Q: The target is the damage-inducible protein DinB from Bacteroidota, possibly just one domain of it, and the binder is a nanobody.

Target sequence: MHLQNLTTRFIRYNLWANERLASWLMTVDRNILYEKTGSSFGTIDRTLQHMLSAQIYWLTLFTKGQITEFSQPIRENAVDQIIADLIISSQQLIDGLSVLNEQQLTERIKVSDSTQSRYEYILHIVNHGSYHRGQVVTMCRALGITGEIPVTDYDAYLWWIENM

Starting design: DVQLQASGGGSVQAGGSLRLSCVASQNIPRNFIVGWYRQVPGSQRERVALIVRDVANYAGSVEGRFTISRDNAKNSIYLQMNNLKPEDSAVYYCRALGLNDYWGQGTQVTVSS

Predicted complex (target, then binder):
């Protein structure tokens, strides 16, 4: 398996998973997305904002050649804008990262206090998304949302692409 | 099963306007994310515009020139395209994303210089 094919498939999964979560969140009463929980970010919308901020950070770093801190945080937006931007930034990550060749993917780069191959940071981007999608589902359940929540597991994505 | 039918494409000279329509076979709930995408041969589909509830979002290349709207009473999604450029030539697809992901079959837009 070529590293480029692996990383491209994984970053495409990230979009697919975010779109499924987003479409499901649109069925949830909007007020619930602002309800306080015992989570690290307090609410679902703040968790989504964190996911968005992280995606924009990595997108900016990889596509503009700059290392950026969150020294100017993204302005607080209504949750619908956050959802739209999460989808948009997920597609932009595909566009920017799927063009990296094997040599670029294996090149080690310094980001903050860490030095890792680019492909490791791509794995982090997608893993970070999965981590917080799990938190969002848990917060929804804690706030009393019942019924089926769309499966966003990576193997569900693999089944989906084979059965399209 | 929702079927989306896109129409309103055609040929136009640069600077012209077109209005695309997308009619759904049944009601598109307001909580669906709706949009327009476009594709030229050999490329991936690219986002043109999205609506998330009341929030419209545009690709930078079309912002200020294109307007997305929806009319839930008519089960329709629209794309008003003004000041068209040759690089806008593509097949345009409407999309309705909810628990299922529905795509129209596309309508060709050709902009001549």
């Amino acid at each position: 398996m070529h590293l480029q094919n692996l990383t491209t498939r994984f970053i495409r999964y990230n979009l697919w998973a975010n779109e499924r979560l987003a479409s499901w969140l649109m069925t949830v009463d909007r007020n619930i997305l602002y309800e306080k929980t015992g989570s690290s970010f307090g609410t679902i919308d703040r968790t989504l904002q964190h996911m968005l901020s992280a995606q924009i950070y990595w997108l900016t770093l990889f596509t503009k050649g700059q290392i950026t801190e969150f020294s100017q945080p993204i302005r607080e937006n209504a949750v619908d804008q956050i959802i739209a931007d999460l989808i948009i930034s997920s597609q932009q990550l595909i566009d920017g990262l799927s063009v990296l060749n094997e040599q670029q993917l294996t090149e080690r780069i310094k980001v903050s206090d860490s030095t890792q191959s680019r492909y490791e940071y791509i794995l982090h981007i997608v893993n970070h998304g999965s981590y917080h999608r799990g938190q969002v589902v848990t917060m929804c359940r804690a706030l009393g949302i019942t019924g089926e929540i769309p499966v966003t597991d990576y193997d569900a994505y693999l089944w989906w692409i084979e059965n399209m | 099963d929702v079927q989306l039918q896109a129409s309103g494409g055609g040929s136009v000279q640069a600077g012209g306007s077109l209005r695309l329509s997308c009619v759904a076979s049944q009601n598109i709930p307001r909580n669906f994310i709706v949009g327009w995408y476009r594709q030229v041969p050999g490329s991936q589909r690219e986002r043109v515009a999205l609506i998330v509830r009341d929030v419209a979002n545009y690709a930078g290349s079309v912002e200020g020139r294109f307007t997305i709207s929806r009319d839930n009473a008519k089960n329709s999604i629209y794309l008003q395209m003004n000041n068209l450029k040759p690089e806008d030539s593509a097949v345009y697809y409407c999309r309705a994303l909810g628990l299922n992901d529905y795509w129209g079959q596309g309508t060709q837009v050709t902009v001549s210089s």

How does this design sit on the target?

A: It lies against a helical surface. All structures and binding effects here are computed predictions, not measurements. Numbering is sequential along each chain, with no antibody scheme.

In the binder's CDR1, N31 and I33 rest against target M26, and I33 also meets A22. In CDR2, V52 nestles among target M26, D80, I83 and A84, with R53 beside it at M26 and D80. Binder L50 touches target I87, V55 touches D80 and Q81, and both N57 and framework R47 reach I88. In CDR3, R95 and L97 meet target E19, while the backbone of G98 hydrogen-bonds to target S23. Each chain has an R30, and these like charges lie close together.

Q: Taking that as the working design, does the L97D mutant lose or gain affinity?

A: It is predicted to lose a great deal. Binder L97 lies against target E19, whereas the mutant has no reliable placement on the target. Aspartate would put a negative charge beside a glutamate and remove a hydrophobic contact, and either could be costly.

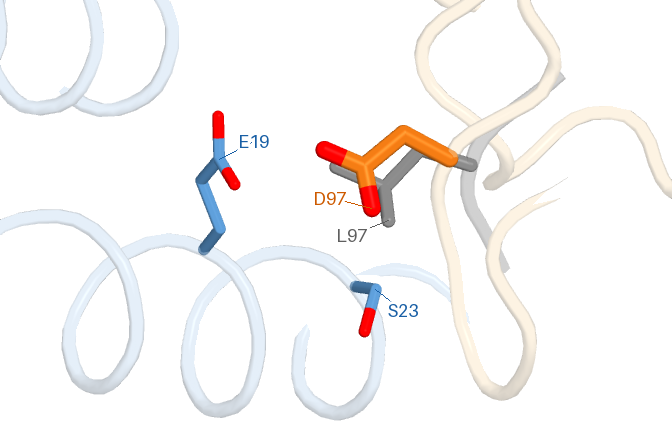
L97D near target E19 and S23, with the mutant laid onto the earlier pose; in close-ups the old side chain is gray, the new one orange and target residues blue. The close-ups each come from a single predicted structure, whose polar contacts are dashed; the discussion ignores those that don't recur across predictions.

Q: How should L97N be ranked against the working design?

A: Far below it in predicted binding, again without a dependable pose. Asparagine is neutral, so repulsion from target E19 cannot be the whole explanation at this position. Leucine's nonpolar shape, which can cover the hydrocarbon part of the glutamate, probably matters.

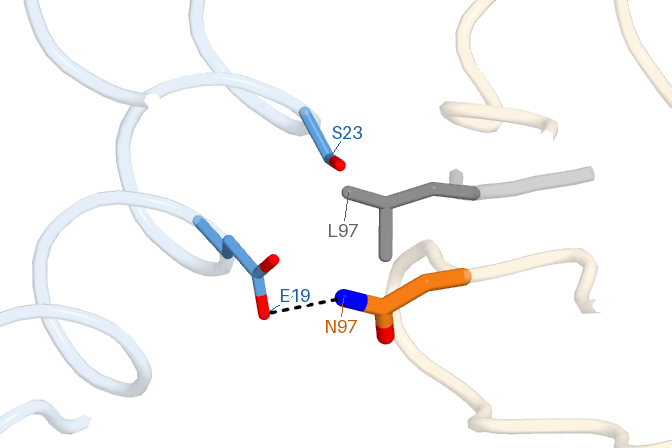
L97N with target E19 and S23.

Q: Would V52A be preferred for engaging the target?

A: No, the working design is expected to bind much better. Binder V52 fills the space between target M26, D80, I83 and A84. Alanine lacks two of valine's methyl groups and would presumably leave a gap there. The mutant finds no convincing position.

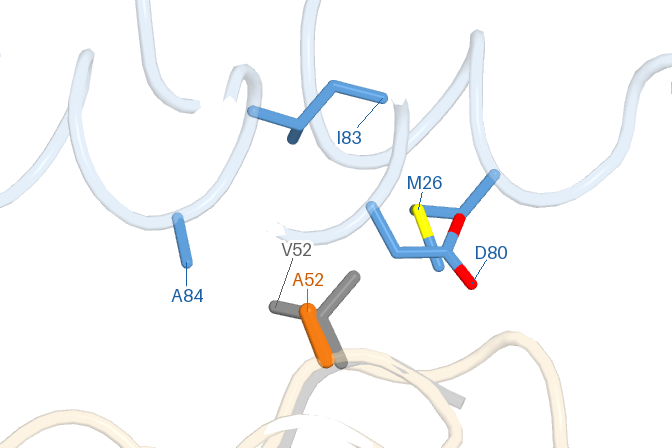
V52A with target M26, D80, I83 and A84.

Q: Is V52A combined with R53K likely to harm binding?

A: Yes, the predicted harm is large, and the pose is uncertain. Binder R53 forms a salt bridge with target D80 and a hydrogen bond to the M26 backbone, though it also lies near the positive target R30. Lysine keeps the charge with fewer hydrogen-bonding options. Since V52A alone does similar damage, this says little about lysine.

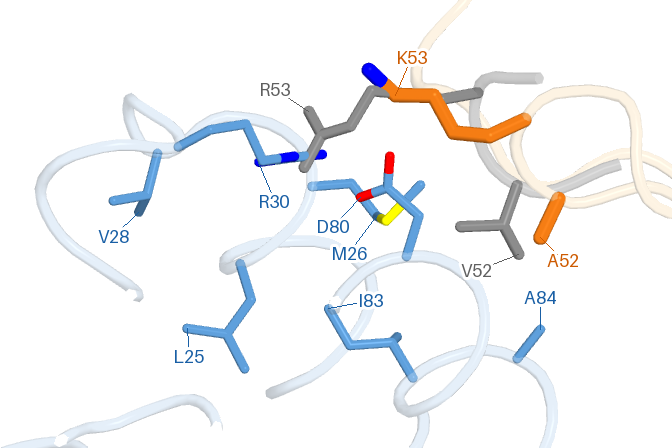
V52A and R53K with target residues including M26, R30, D80, I83 and A84.

Q: Does R53N affect how the binder holds the target?

A: It seems to: modelled binding weakens sharply, and no trustworthy pose emerges. Asparagine is shorter than arginine and cannot form its salt bridge with target D80. That shows asparagine suits this design poorly, but not that the salt bridge is indispensable.

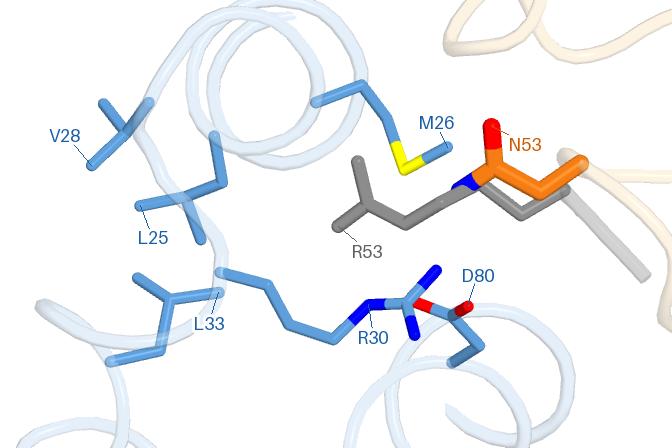
R53N laid onto the earlier pose, with target residues including M26, R30 and D80.

Q: Does R95I gain or lose affinity?

A: It loses heavily in the prediction. Binder R95 pairs with target E19 in a salt bridge, and the mutant has no well-defined placement. Isoleucine offers neither charge nor hydrogen-bond donors on its side chain, so the glutamate probably goes without a partner.

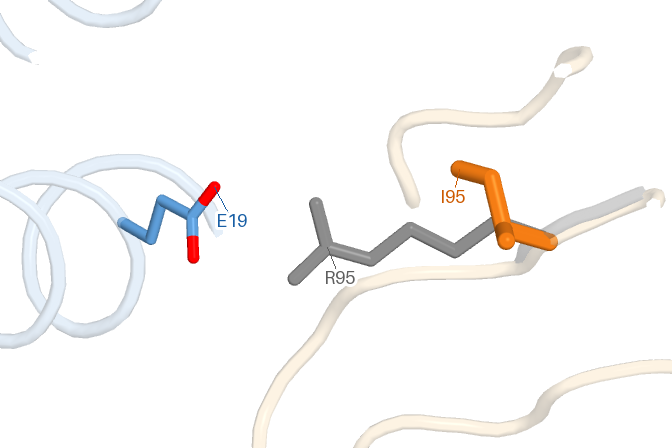
R95I laid onto the earlier pose, with target E19.

Q: Where does V52I rank?

A: Far below the working design in computed binding, with no settled pose. Isoleucine keeps valine's branching and hydrophobicity and adds just one carbon. Together with the alanine result, this suggests that the space by target M26, I83 and A84 is closely sized to valine.

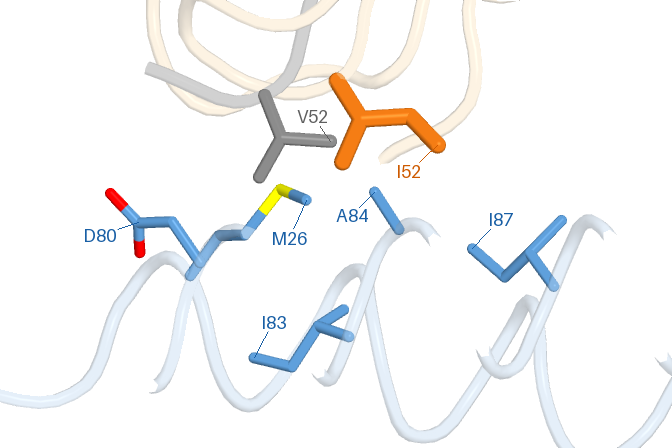
V52I with target M26, D80, I83, A84 and I87.

Q: Would L97Y be the better choice for engaging the target?

A: No, the prediction strongly favors the working design. Tyrosine replaces leucine's compact contact against target E19 with a large, flat ring, and the mutant cannot be placed reliably. With both a smaller polar residue and a larger aromatic one faring badly, a medium aliphatic shape looks important. The starting design remains the working design.

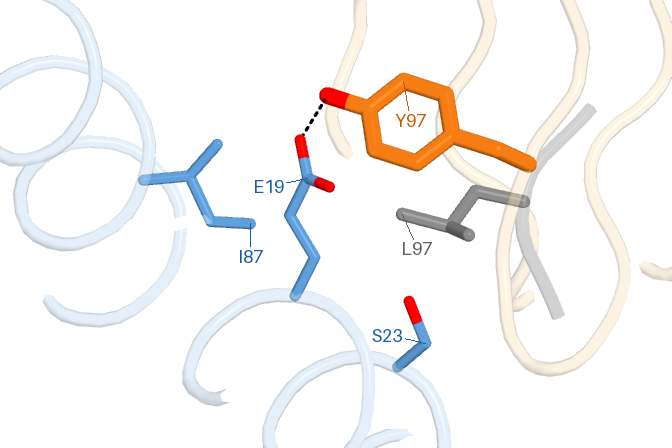
L97Y with target E19, S23 and I87.

Q: Is N57P likely to be harmful?

A: No, it is predicted to be beneficial. Binder N57 hydrogen-bonds to target D85 and touches I88. Proline gives up that bond but sits against both A84 and I88. Its nonpolar ring plausibly suits that patch, and it may also stiffen the backbone.

Elsewhere, binder D54 gains a salt bridge with target R30 while nearing the like-charged D80, and binder D101 approaches target E19. The benefit therefore need not be purely local. N57P joins the working design.

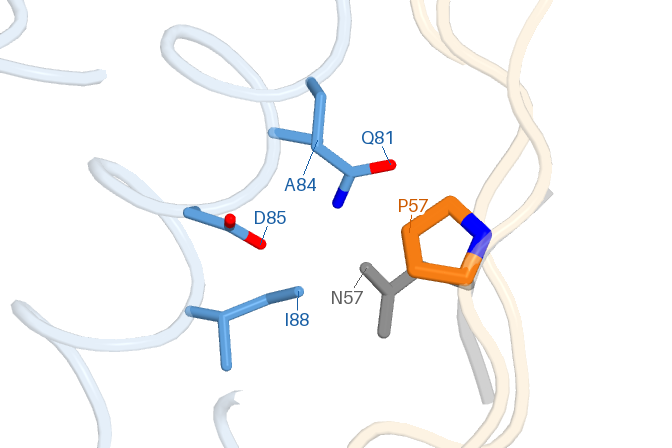
N57P with target Q81, A84, D85 and I88.

Q: Do N31F and V52A together change binding?

A: Apparently so: predicted binding is much weaker. Binder N31 and V52 both touch target M26, and with both replaced the pose becomes uncertain. Phenylalanine can pair well with methionine, but here it does not rescue a design carrying V52A. Its own effect cannot be separated.

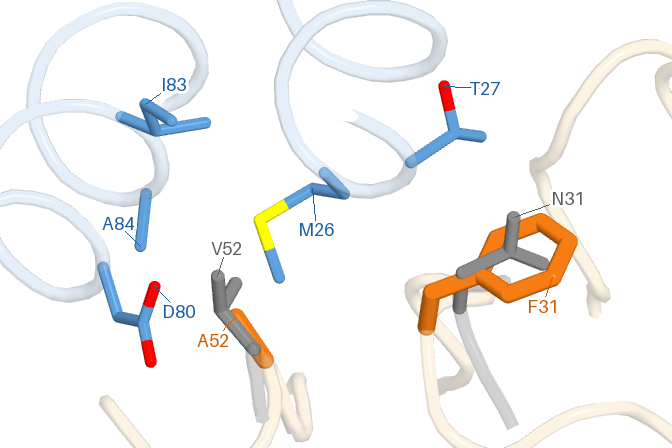
N31F and V52A with target M26, T27, D80, I83 and A84.

Q: Does N31Y lose or gain affinity relative to the working design?

A: It is expected to lose affinity, though less drastically. Tyrosine retains asparagine's contact with target M26 and extends to T27. The contacts do not explain the loss, but they show that touching more of the target is no guarantee of a better prediction.

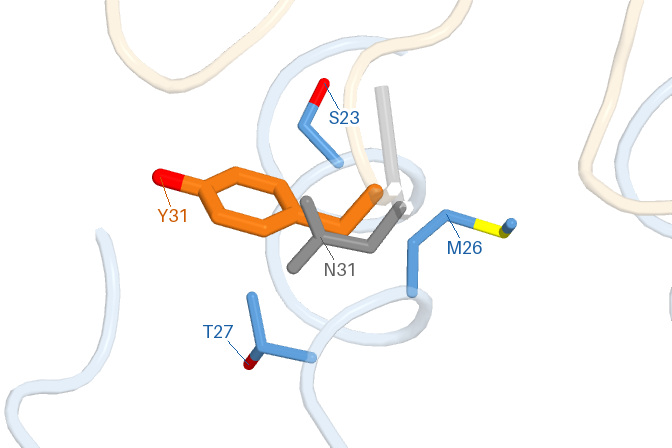
N31Y with target S23, M26 and T27.

Q: How should R53W with Y58Q be ranked?

A: Far below the working design in modelled binding, and without a credible pose. Tryptophan removes binder R53's salt bridge to target D80 and brings a bulky ring toward M26. Binder Y58 has no consistent contact with the target, but could support the nanobody's own structure. Neither substitution can be blamed alone.

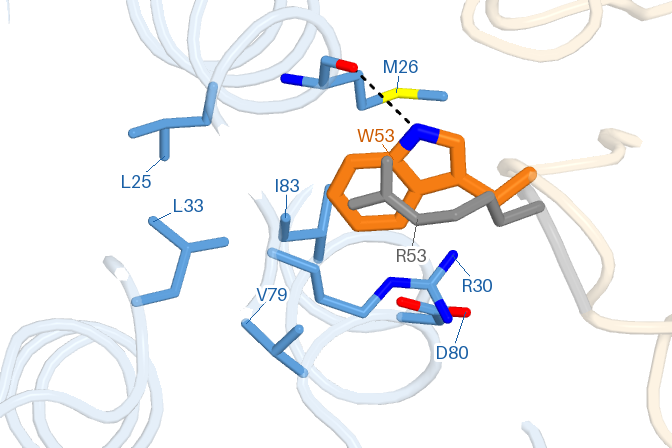
R53W with target residues including M26, R30, D80 and I83.

Q: Would L50F with V52K be preferred?

A: No, the working design is predicted to bind far better. The mutant adopts a different pose. Binder L50 only grazes target I87 and I88, whereas F50 lies against M26. K52 keeps no lasting contact in place of valine's with M26, D80 and A84. A long, charged side chain probably fits that largely nonpolar spot badly, although phenylalanine may also contribute to the shift.

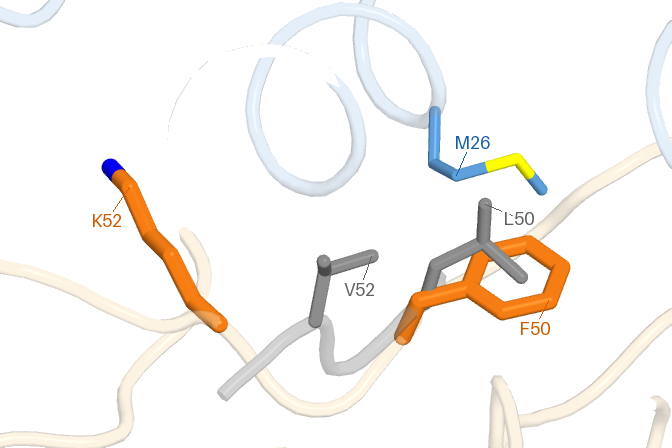
L50F and V52K with target M26, the old binder laid onto the new pose.

Q: Is V55A likely to hurt binding?

A: No, it is expected to help. In the working design, binder V55 touches target D80, while alanine touches both D80 and Q81. A smaller side chain may let the loop settle closer to this polar stretch of helix. V55A is carried forward alongside N57P.

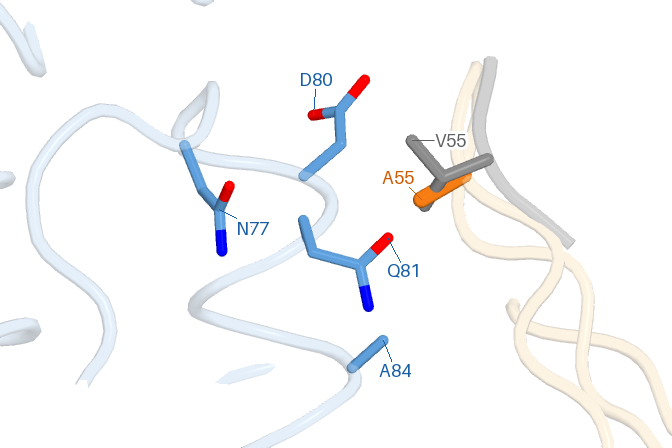
V55A with target N77, D80, Q81 and A84.

Q: Does the pair P29G and R53G affect binding?

A: It seems to: computed binding improves. Binder position 29 has no regular target contact as either proline or glycine. G53 only brushes target M26 and D80, losing arginine's salt bridge to D80 but also its closeness to the positive target R30. Meanwhile, binder N31 gains contact with target T27 and I33 with A22, and L50 leaves I88.

Glycine's backbone freedom may let the loops reseat, and relief of repulsion may help. Yet asparagine also removed the charge at 53 and fared badly, albeit in an earlier design, so charge alone is an unlikely explanation. Neither glycine is tested separately, and both enter the working design.

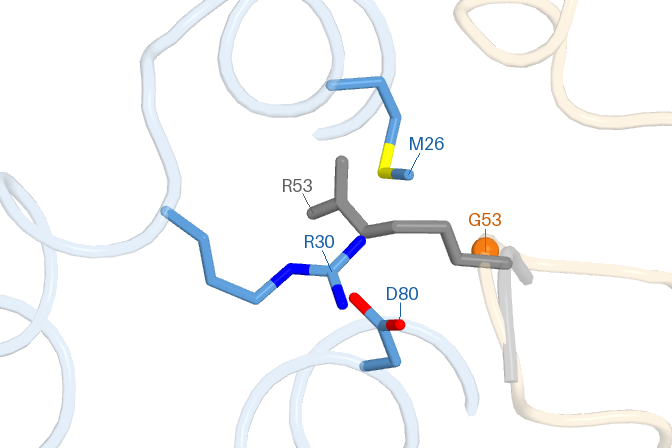
R53G with target M26, R30 and D80.

Q: Does D54E with A56I gain or lose affinity?

A: Neither, as predicted binding stays about the same. Binder D54 now hydrogen-bonds to target D80 through its backbone, and E54 keeps that bond while no longer holding its charge close to D80. Binder position 56 stays largely clear of the target as alanine or isoleucine. The working design is unchanged.

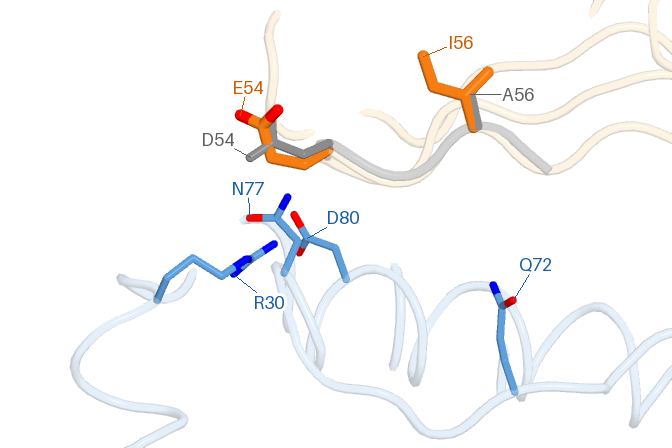
D54E and A56I with target R30, Q72, N77 and D80.

Q: And how does D54E rank by itself?

A: About level with the working design in the prediction. The bond to target D80 persists, as one made by the backbone can when the side chain changes. Easing the nearby like charges brings no clear benefit, and the comparison suggests A56I is roughly neutral too. Neither is kept.

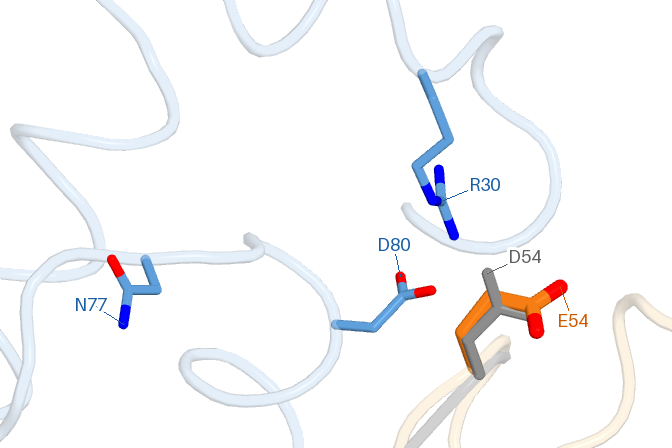
D54E with target R30, N77 and D80.

Q: Which design is best overall?

A: The one carrying P29G, R53G, V55A and N57P. It is predicted to bind far better than the start, and its interface is modelled with confidence.

Final design: DVQLQASGGGSVQAGGSLRLSCVASQNIGRNFIVGWYRQVPGSQRERVALIVGDAAPYAGSVEGRFTISRDNAKNSIYLQMNNLKPEDSAVYYCRALGLNDYWGQGTQVTVSS

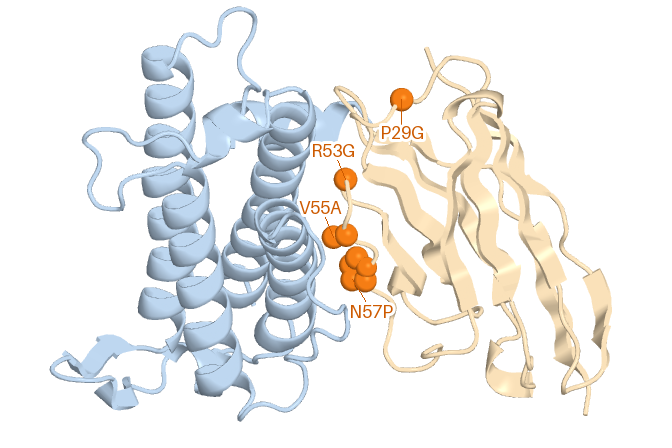
The whole final complex, with the target pale blue, the binder pale orange and side chains that differ from the start as orange spheres.

Q: What does this target want from a binder?

A: The predictions favor a closely fitted nonpolar center, with binder V52 against target M26, I83 and A84. At target E19, they favor R95 for its positive charge and L97 for its aliphatic shape. Around these, they prefer compact residues: alanine at binder 55 against target D80 and Q81, proline at 57 against A84 and I88, and glycine at 53 when accompanied by glycine at 29.

Binder N31 is preferred to tyrosine beside target M26 and T27. Position 54 bonds to target D80 through its backbone and accepts either acidic residue. Binder I33 against A22 and M26, R47 against I88 and the G98 backbone bond to S23 also carry the interface, though none is varied here.

The predictions disfavor shrinking or enlarging V52, trading R95 for isoleucine, putting small polar residues or tyrosine at 97, and using asparagine at 53 in the starting design. Overall, they reward close fit more than added bulk.